Shaping a nanobody against a bleomycin resistance protein

The starting design is a nanobody of 116 residues, modelled against a bleomycin resistance protein from Bacteroidota. All structures here are computer-generated, and their effects on binding are predicted rather than measured.

Target sequence: MLSTVHPKLPSRNLKITKVFYLDKLKFQQFGDEYPDYLMLYRDNIEVHFFEFQDLSITDNYGMIYIRTNEIEKLYEEFKANGVPIHPNGPLSLKPWGMKEFSILDPDMNLLTFGENK

Starting nanobody: EVQLQASGGGLVQAGGSLRLSCAASRSLDDFYTMGWYRQAPGKQRELVASIFLNGATDYPDSVKGRFAISRDNAENTVYLQMNSLKPEDTAVYYCNTIDLGLEDFWGQGTQVTVSS

This is the structural model for those sequences.
Amino acid sequence: MLSTVHPKLPSRNLKITKVFYLDKLKFQQFGDEYPDYLMLYRDNIEVHFFEFQDLSITDNYGMIYIRTNEIEKLYEEFKANGVPIHPNGPLSLKPWGMKEFSILDPDMNLLTFGENK
Amino acid sequence: EVQLQASGGGLVQAGGSLRLSCAASRSLDDFYTMGWYRQAPGKQRELVASIFLNGATDYPDSVKGRFAISRDNAENTVYLQMNSLKPEDTAVYYCNTIDLGLEDFWGQGTQVTVSS
């Protein structure tokens, strides 16, 4: 039996990633501190980051999909915190029944948030 | 600290073109977005164009198809090409960056005046 899965995303600078996710996305840090690895959580979601100082942004295909049950509140929270919404991912209802929006983190990892409607 | 120097404004007849430049004091790879805003007298400052670090761009409908933002990483400079200018485009244009911590930095404005 499999139990859980946690995304692992690249980060060019873990200090910058930590500030962005804690201050703008309201994640929290947990676990032991490591110089090349960061573990963050919010609600029931864990996301991990590994240090990759030489990451080429054009080669970063890091992306995750996060379900939420209050997508409109989340969308307004991120906008109020100054998080730019991805221009190709504004809050909208998709043909497959999900309401979605997307953002980019400091390393251009794509975070898509969705709520089944 | 980030310093932004905007240039390229001026007086132009309707239908004309201008190219604005914004030179940054740091590598463009240090910024989440770079963009241009404008403010006409008695109006609120509004977004004109933005470009993300990965090249994604955003334009309001009022300028879409007429204005184009681009980056030159070698010169640490962002450009706004403005075509088919209208008197309604008359404003002070401001260069803006958002760093990777989402802090805003602004340059001084450059005046664009479009005459009939």
């Amino acid at each position: 039996m499999l139990s859980t899965v946690h995304p692992k995303l690249p980060s060019r600078n873990l200090k910058i990633t930590k500030v962005f996710y804690l201050d703008k996305l309201k994640f929290q840090q947990f676990g032991d501190e490591y110089p090349d690895y960061l573990m963050l959580y919010r609600d029931n979601i864990e996301v991990h980051f590994f240090e990759f100082q030489d990451l080429s942004i054009t080669d970063n295909y890091g992306m995750i999909y996060i379900r939420t049950n209050e997508i409109e509140k989340l969308y307004e929270e991120f906008k109020a915190n100054g998080v730019p919404i991805h221009p190709n991912g504004p809050l909208s209802l998709k043909p497959w029944g999900m309401k979605e929006f997307s953002i980019l983190d400091p390393d251009m990892n794509l975070l898509t948030f969705g709520e089944n409607k | 600290e980030v310093q932004l120097q905007a240039s390229g404004g001026g007086l132009v007849q309707a239908g004309g073109s201008l190219r604005l430049s914004c030179a940054a004091s740091r590598s463009l790879d240090d910024f989440y977005t770079m963009g241009w805003y404008r403010q006409a007298p008695g109006k609120q400052r509004e977004l004109v164009a933005s470009i993300f670090l990965n090249g994604a761009t955003d334009y309001p409908d009022s300028v879409k198809g007429r204005f184009a933002i681009s980056r030159d990483n070698a010169e640490n400079t962002v450009y706004l090409q403005m075509n088919s200018l209208k008197p309604e485009d008359t404003a002070v244009y401001y260069c803006n960056t958002i760093d990777l911590g989402l802090e805003d930095f602004w340059g001084q404005g450059t005046q664009v005046t479009v005459s009939s």

Numbering runs sequentially along each chain, without an antibody scheme. All three binding loops meet the target. In CDR1, Tyr32 lies against the target's Pro84, Leu104 and Met108. In CDR2, Phe52, Leu53, Asn54 and Asp58 cover much of the same patch and extend to the target's Ile57 and Pro87. In CDR3, Leu100 and Leu102 reach the helical stretch around the target's Ile16 and Phe20. Each step alters the working design, meaning the best one so far.

Gly101 in CDR3 only grazes the target's Lys24. Is leucine in place of Gly101 worth pursuing? Yes, it is predicted to bind better, and it enters the working design. Leucine rests on the target's Ile16 and Val19, probably covering a greasy helix surface that glycine leaves bare. The backbone of the binder's Asp29 also gains a hydrogen bond to the target's Arg12.

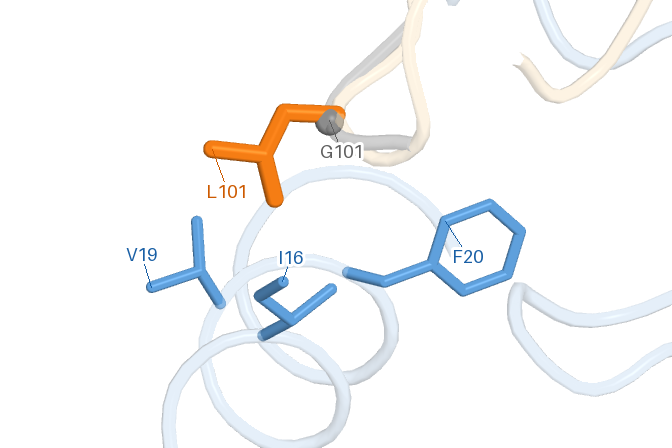
Leucine in place of Gly101 by the target's Ile16, Val19 and Phe20, with the old residue gray, the new one orange and target residues blue. The close-ups each come from a single predicted structure, whose polar contacts are dashed; the text counts only contacts that most of the models share.

Phe52 sits against the target's Pro84, Pro87 and Leu104. How would you characterise binding with tryptophan in place of Phe52? The prediction is impaired binding, so phenylalanine stays. Tryptophan keeps those partners and adds the target's Ile85 and His86. The contacts do not explain the loss, though the larger ring may fit awkwardly.

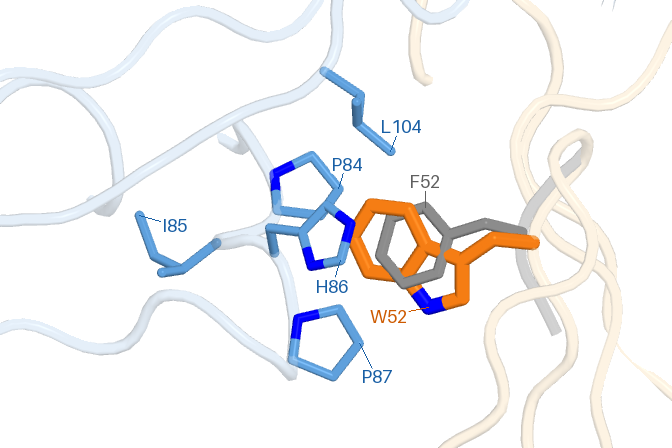
Tryptophan in place of Phe52, with target residues 84 to 87 and Leu104.

Asn54 touches the target's Met108, and Leu102 its Phe20, Lys24, Val83 and Pro84. What would you expect from aspartate in place of Asn54 together with isoleucine in place of Leu102? Much weaker predicted binding, and neither is kept. Aspartate hydrogen-bonds to the target's His86 and touches Leu104 as well as Met108, while isoleucine trades Val83 and Pro84 for Gly82. The binder's Tyr32 also shifts from Met108 toward Phe20. Either a charge on a greasy patch or the altered branching could be responsible.

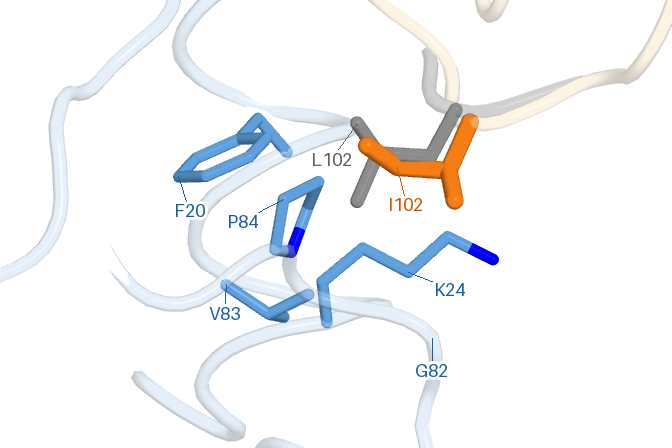
Isoleucine in place of Leu102, with the target's Phe20, Lys24, Gly82, Val83 and Pro84.

Asp29 has its backbone bond to the target's Arg12, and Leu102 lies between the target's Phe20 and Pro84. With tyrosine in place of Asp29 and arginine in place of Leu102, is the binder stronger or weaker? Far weaker, as computed, and no reliable binding arrangement emerges. Arginine would bring positive charge into a mostly nonpolar site beside the target's Lys24, but the tyrosine may contribute too.

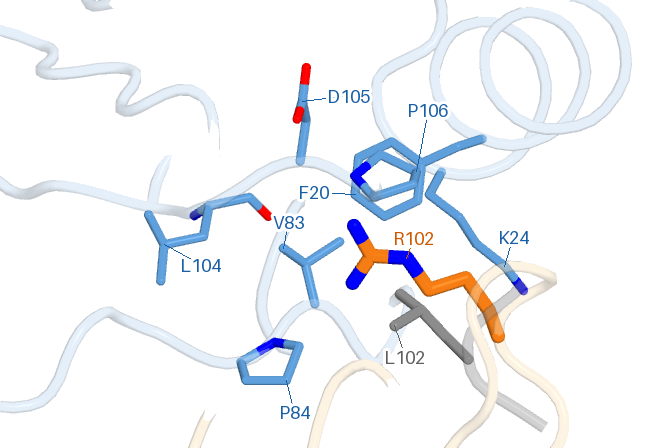
Arginine in place of Leu102, overlaid on the earlier pose near the target's Phe20, Lys24, Val83 and Pro84.

Is valine in place of Phe52, the ring against the target's Pro84, Pro87 and Leu104, worth pursuing? No, it is predicted to bind worse. Valine keeps Pro87 and finds the target's Met108, but loses Pro84 and Leu104. It seems too short to span the surface that the ring covers.

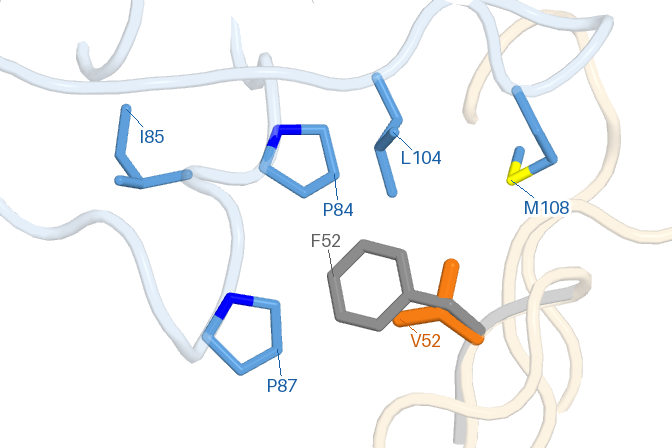
Valine in place of Phe52, with the target's Pro84, Pro87, Leu104 and Met108.

Phe52 and Leu102 both touch the target's Pro84, with Leu102 also meeting Phe20, Lys24 and Val83. How does binding fare with isoleucine in place of Phe52 and arginine in place of Leu102? It is predicted to be badly impaired, and the complex cannot be modelled with confidence. Arginine at 102 again comes under suspicion, although losing the aromatic ring could also be costly.

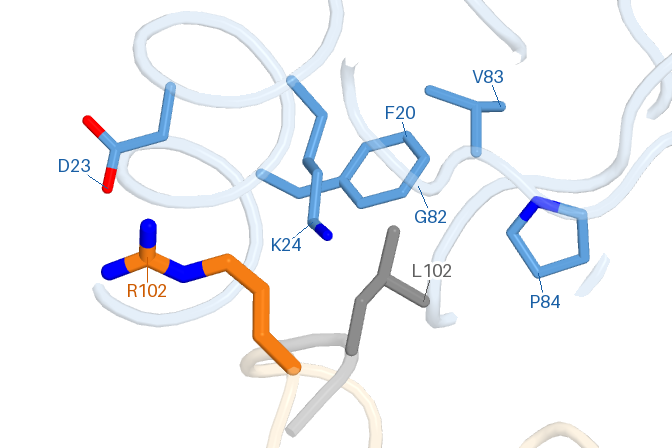
Arginine in place of Leu102, with the target's Phe20, Asp23, Lys24, Val83 and Pro84.

Leu53 nestles against the target's Ile57 and Met108. What should phenylalanine in place of Leu53 do to binding, if anything? Weaken it greatly, according to the prediction, which leaves the nanobody's placement uncertain. Both side chains are hydrophobic, so the likely trouble is the size and shape of the rigid ring.

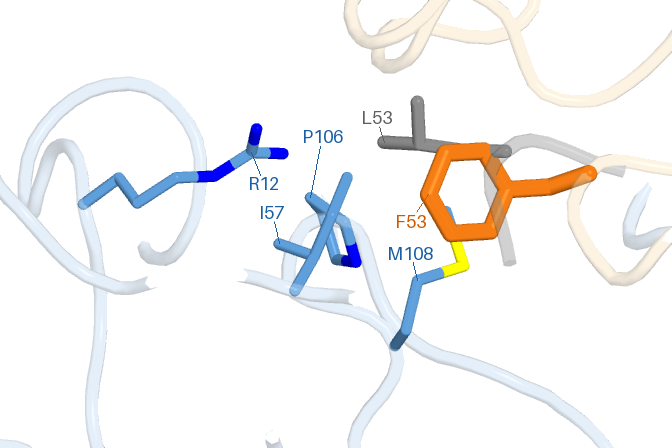
Phenylalanine in place of Leu53, with the target's Arg12, Ile57, Pro106 and Met108.

Leu100 contacts the target's Ile16 and Pro106. Would arginine in place of Leu100 make a stronger or weaker binder? A much weaker one is predicted, with no dependable pose. Those nonpolar partners offer a charge little compensation for lost water, and the target's nearby Arg12 may repel it.

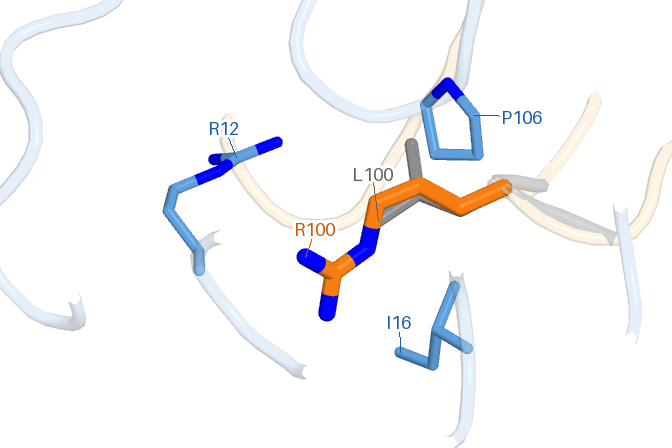
Arginine in place of Leu100, with the target's Arg12, Ile16 and Pro106.

Phe52 covers the target's Pro84, Pro87 and Leu104, and Leu101 its Ile16 and Val19. Is valine in place of Phe52, paired with alanine in place of Leu101, worth pursuing? No, predicted binding is far worse, and the model settles on no convincing arrangement. The drop exceeds that of valine alone, which suggests that alanine gives up useful coverage of the helix.

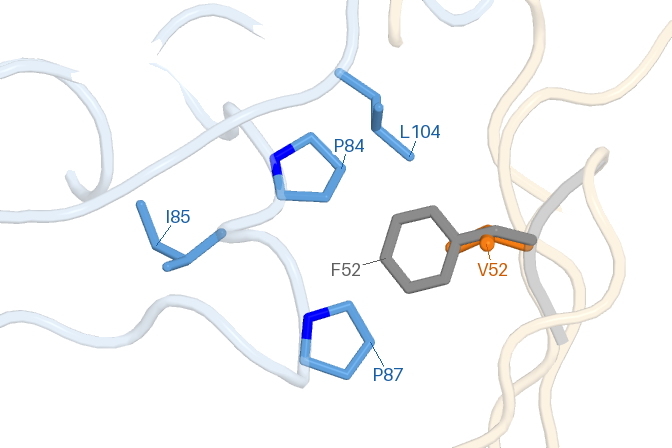
Valine in place of Phe52, with the target's Pro84, Ile85, Pro87 and Leu104.

How would you describe binding with arginine in place of Leu53, the partner of the target's Ile57 and Met108? Severely impaired in the prediction, with no trustworthy pose. Arginine is long and charged, and the target's Arg12 is close. Taken with the phenylalanine result, this suggests a site that prefers a compact nonpolar group.

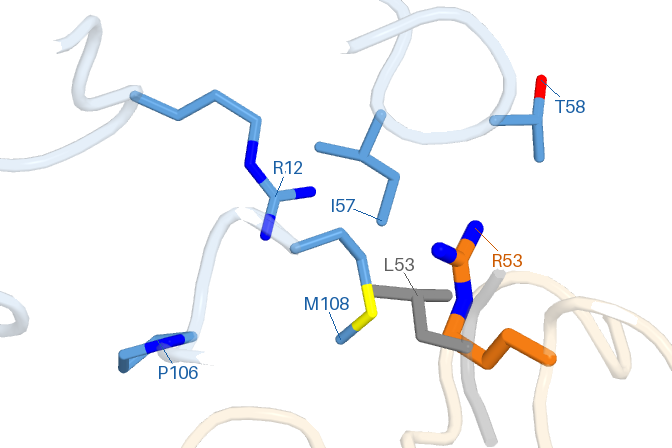
Arginine in place of Leu53, with the target's Arg12, Ile57, Thr58, Pro106 and Met108.

Ala56 in CDR2 just brushes the target's His86 and Pro87, while Leu101 rests on its Ile16 and Val19. What would you expect from isoleucine in place of Ala56 and tyrosine in place of Leu101? Stronger predicted binding, and both join the working design. Isoleucine now sits firmly against His86 and Pro87, and tyrosine retains Ile16 and Val19. Each may bury more surface, but the credit cannot be divided between them.

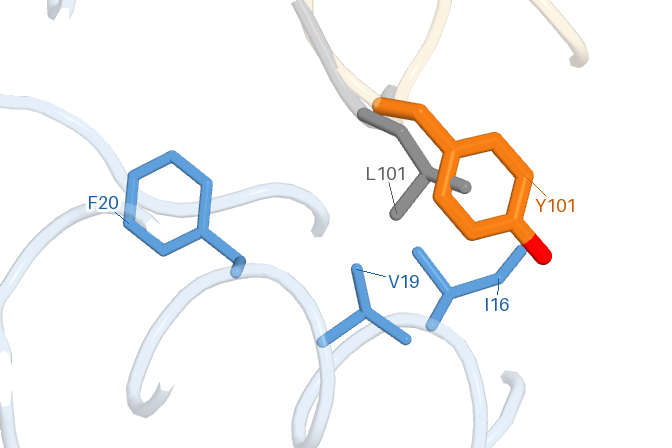
Tyrosine in place of Leu101, with the target's Ile16, Val19 and Phe20.

In this new working design, Phe52 touches the target's Pro87 and Leu104. With valine in place of Phe52 here, is the binder stronger or weaker? Much weaker, by prediction. Valine reaches only the target's Met108, and the binder's Leu102 loses the target's Val83. The ring may therefore help seat the nanobody beyond its own contacts.

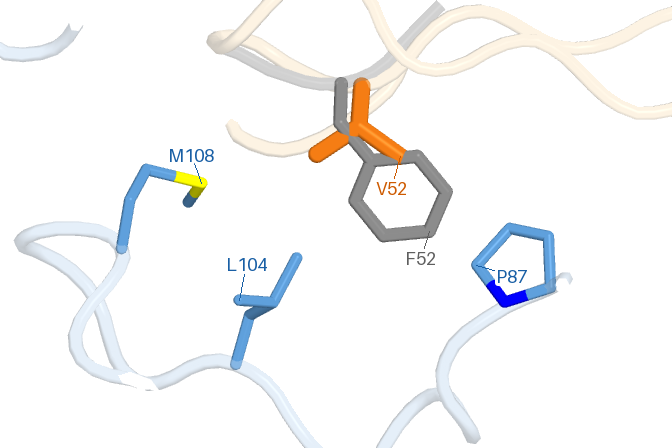
Valine in place of Phe52, with the target's Pro87, Leu104 and Met108.

Is tyrosine in place of Phe52, at that same spot on the target's Pro87 and Leu104, worth pursuing? Not for binding, which is predicted to be about the same, so phenylalanine remains. Tyrosine keeps both contacts. The six-membered ring appears to do the work, with the hydroxyl tolerated but adding little.

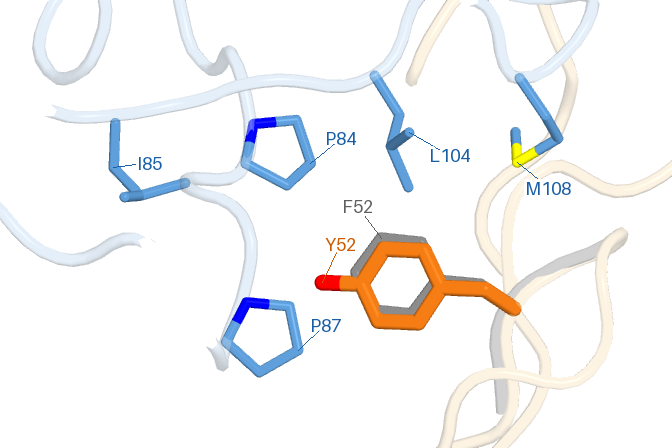
Tyrosine in place of Phe52, with the target's Pro84, Pro87, Leu104 and Met108.

Asn54 lies against the target's Met108. How does binding come out with phenylalanine in place of Asn54? Heavily impaired, as modelled, without a credible docking position. An aromatic ring often suits methionine, but there may be too little room here, or the CDR2 turn may rely on a backbone shape that asparagine adopts easily.

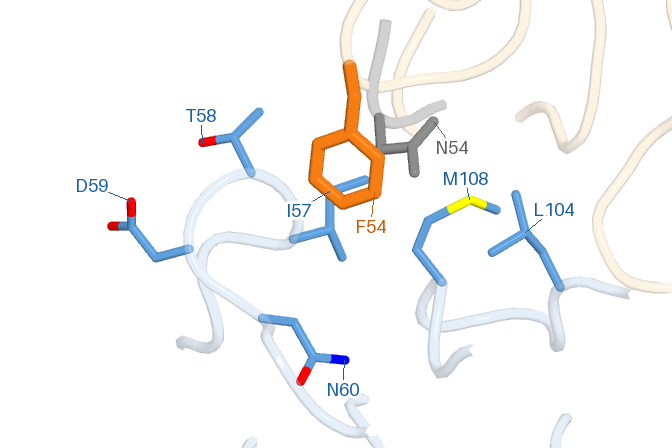
Phenylalanine in place of Asn54, with target residues 57 to 60, Leu104 and Met108.

Tyr32 contacts the target's Pro84, Leu104 and Met108, and hydrogen-bonds to the backbone of Leu104. What is lysine in place of Tyr32 likely to do? Weaken predicted binding sharply, leaving no well-defined complex. A flexible, charged chain is probably a poor substitute for a flat ring in these nonpolar surroundings.

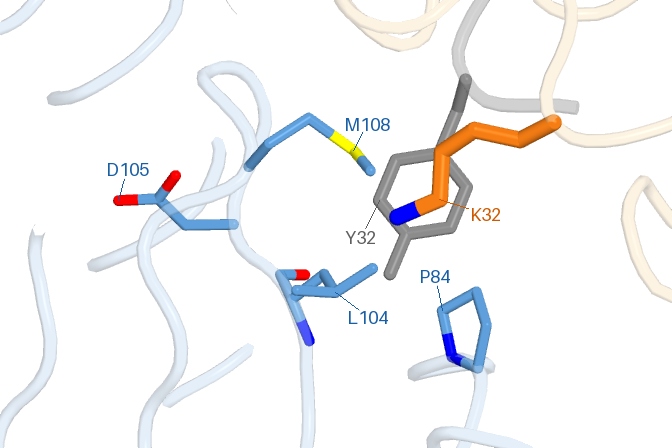
Lysine in place of Tyr32, with the target's Pro84, Leu104, Asp105 and Met108.

Leu53 meets the target's Ile57 and Met108, and Asp58 its Pro87. Do asparagine in place of Leu53 and phenylalanine in place of Asp58 give a stronger or weaker binder? The computed binder is far weaker. Both new residues keep the old partners, so the contacts alone do not account for it. A polar amide in leucine's greasy site is one plausible cost, but neither change is tested alone.

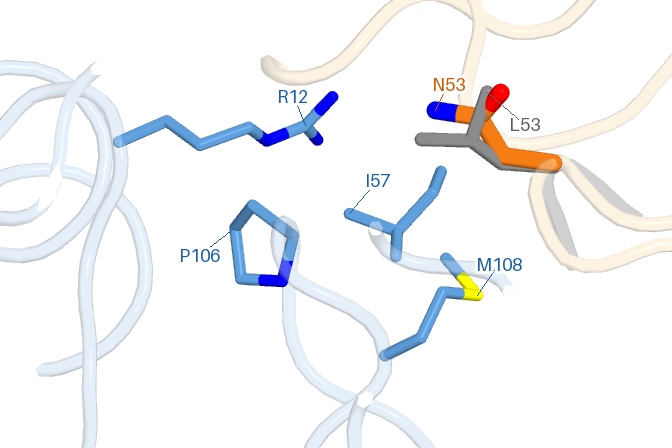
Asparagine in place of Leu53, with the target's Arg12, Ile57, Pro106 and Met108.

Tyr32 bonds to the target's Leu104 backbone and shares the target's Met108 with Leu53. Is proline in place of Tyr32, along with lysine in place of Leu53, worth pursuing? No, it is predicted to bind much worse. The nanobody takes a different pose, in which neither new residue holds a lasting contact. Removing both hydrophobic side chains probably undoes the original seating, and proline may also distort CDR1.

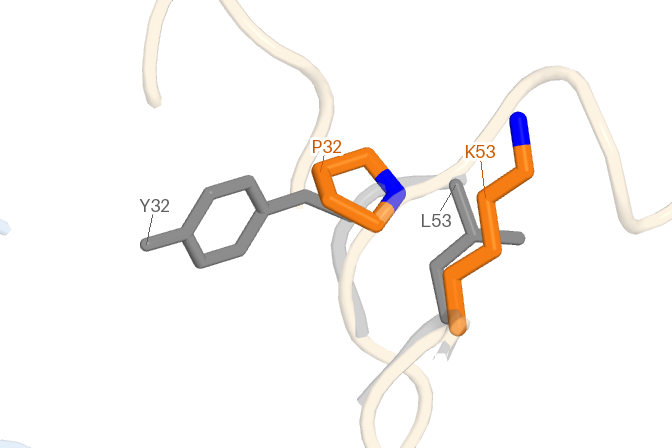
Proline in place of Tyr32 and lysine in place of Leu53, with the earlier binder overlaid on the variant's pose.

Asp29 now only skims the target's Arg12, while Tyr32 sits on its Pro84, Leu104 and Met108. How would you characterise serine in place of Asp29 with lysine in place of Tyr32? Predicted binding is greatly impaired. The nanobody shifts to another pose, where lysine forms a salt bridge with the target's Glu100 and serine has no stable partner. Lysine alone is already very costly, and the salt bridge apparently cannot make up for the lost tyrosine.

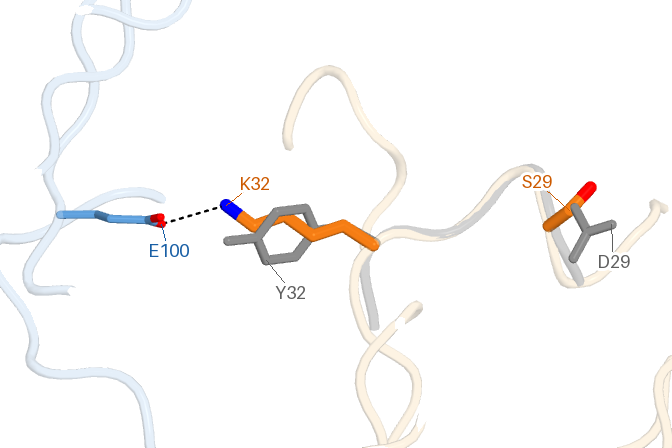
Lysine in place of Tyr32 and serine in place of Asp29, with the target's Glu100 and the earlier binder overlaid on the variant's pose.

What would you expect from leucine in place of Tyr32, the residue that covers the target's Pro84, Leu104 and Met108 and bonds to its backbone? Much weaker binding is predicted. Leucine retains only Pro84, which the binder's Thr33 now also touches, and the hydrogen bond is gone. Hydrophobicity alone seems insufficient without tyrosine's reach and hydroxyl.

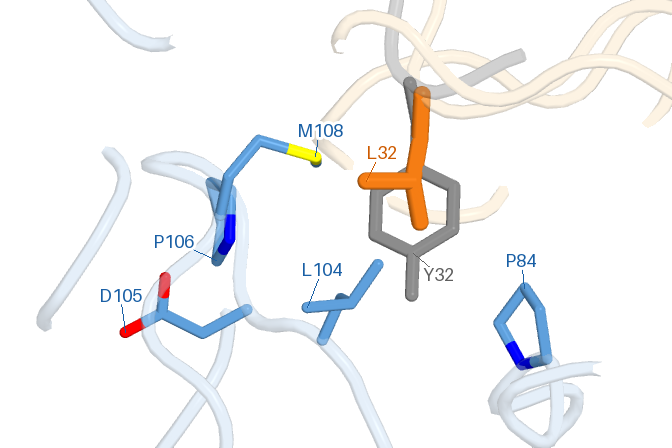
Leucine in place of Tyr32, with the target's Pro84, Leu104, Asp105, Pro106 and Met108.

The best design overall carries isoleucine in place of Ala56 and tyrosine in place of Gly101, the latter reached by way of leucine. It is predicted to bind far better than the start, and its interface is modelled with confidence.

Final nanobody: EVQLQASGGGLVQAGGSLRLSCAASRSLDDFYTMGWYRQAPGKQRELVASIFLNGITDYPDSVKGRFAISRDNAENTVYLQMNSLKPEDTAVYYCNTIDLYLEDFWGQGTQVTVSS

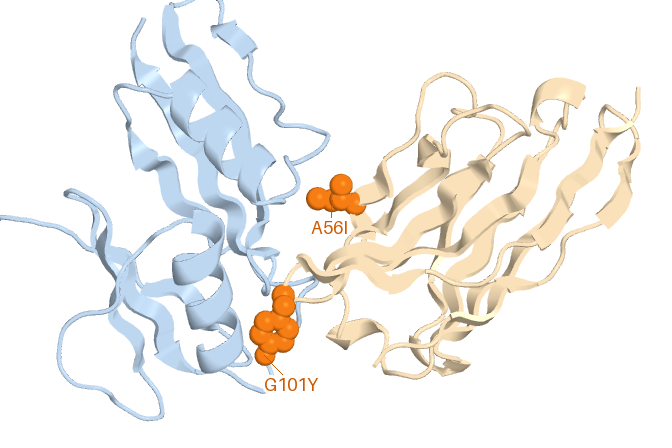
The whole final complex, with the target pale blue, the binder pale orange and the side chains that differ from the start as orange spheres.

For this target, the predictions favor well-fitted nonpolar coverage. They favor tyrosine at binder position 32, bonded to the target's Leu104 backbone, and phenylalanine or tyrosine at 52, over the target's Pro87 and Leu104. Leucine suits 53, against the target's Ile57 and Met108, and 100, against its Ile16 and Pro106. Position 101 benefits from a substantial leucine or tyrosine on the target's Ile16 and Val19. Asn54 is best retained. Isoleucine at 56 and leucine at 102 also belong to the favored interface, though the evidence for them comes only from paired changes.

The predictions argue against positive charge at binder positions 32, 53 and 100, and probably 102. They also disfavor bulky rings at 53 and 54, and either valine or tryptophan at 52. Bulk seems to help where a tiny residue leaves target surface uncovered, while established contacts are best left with the shapes that already fit.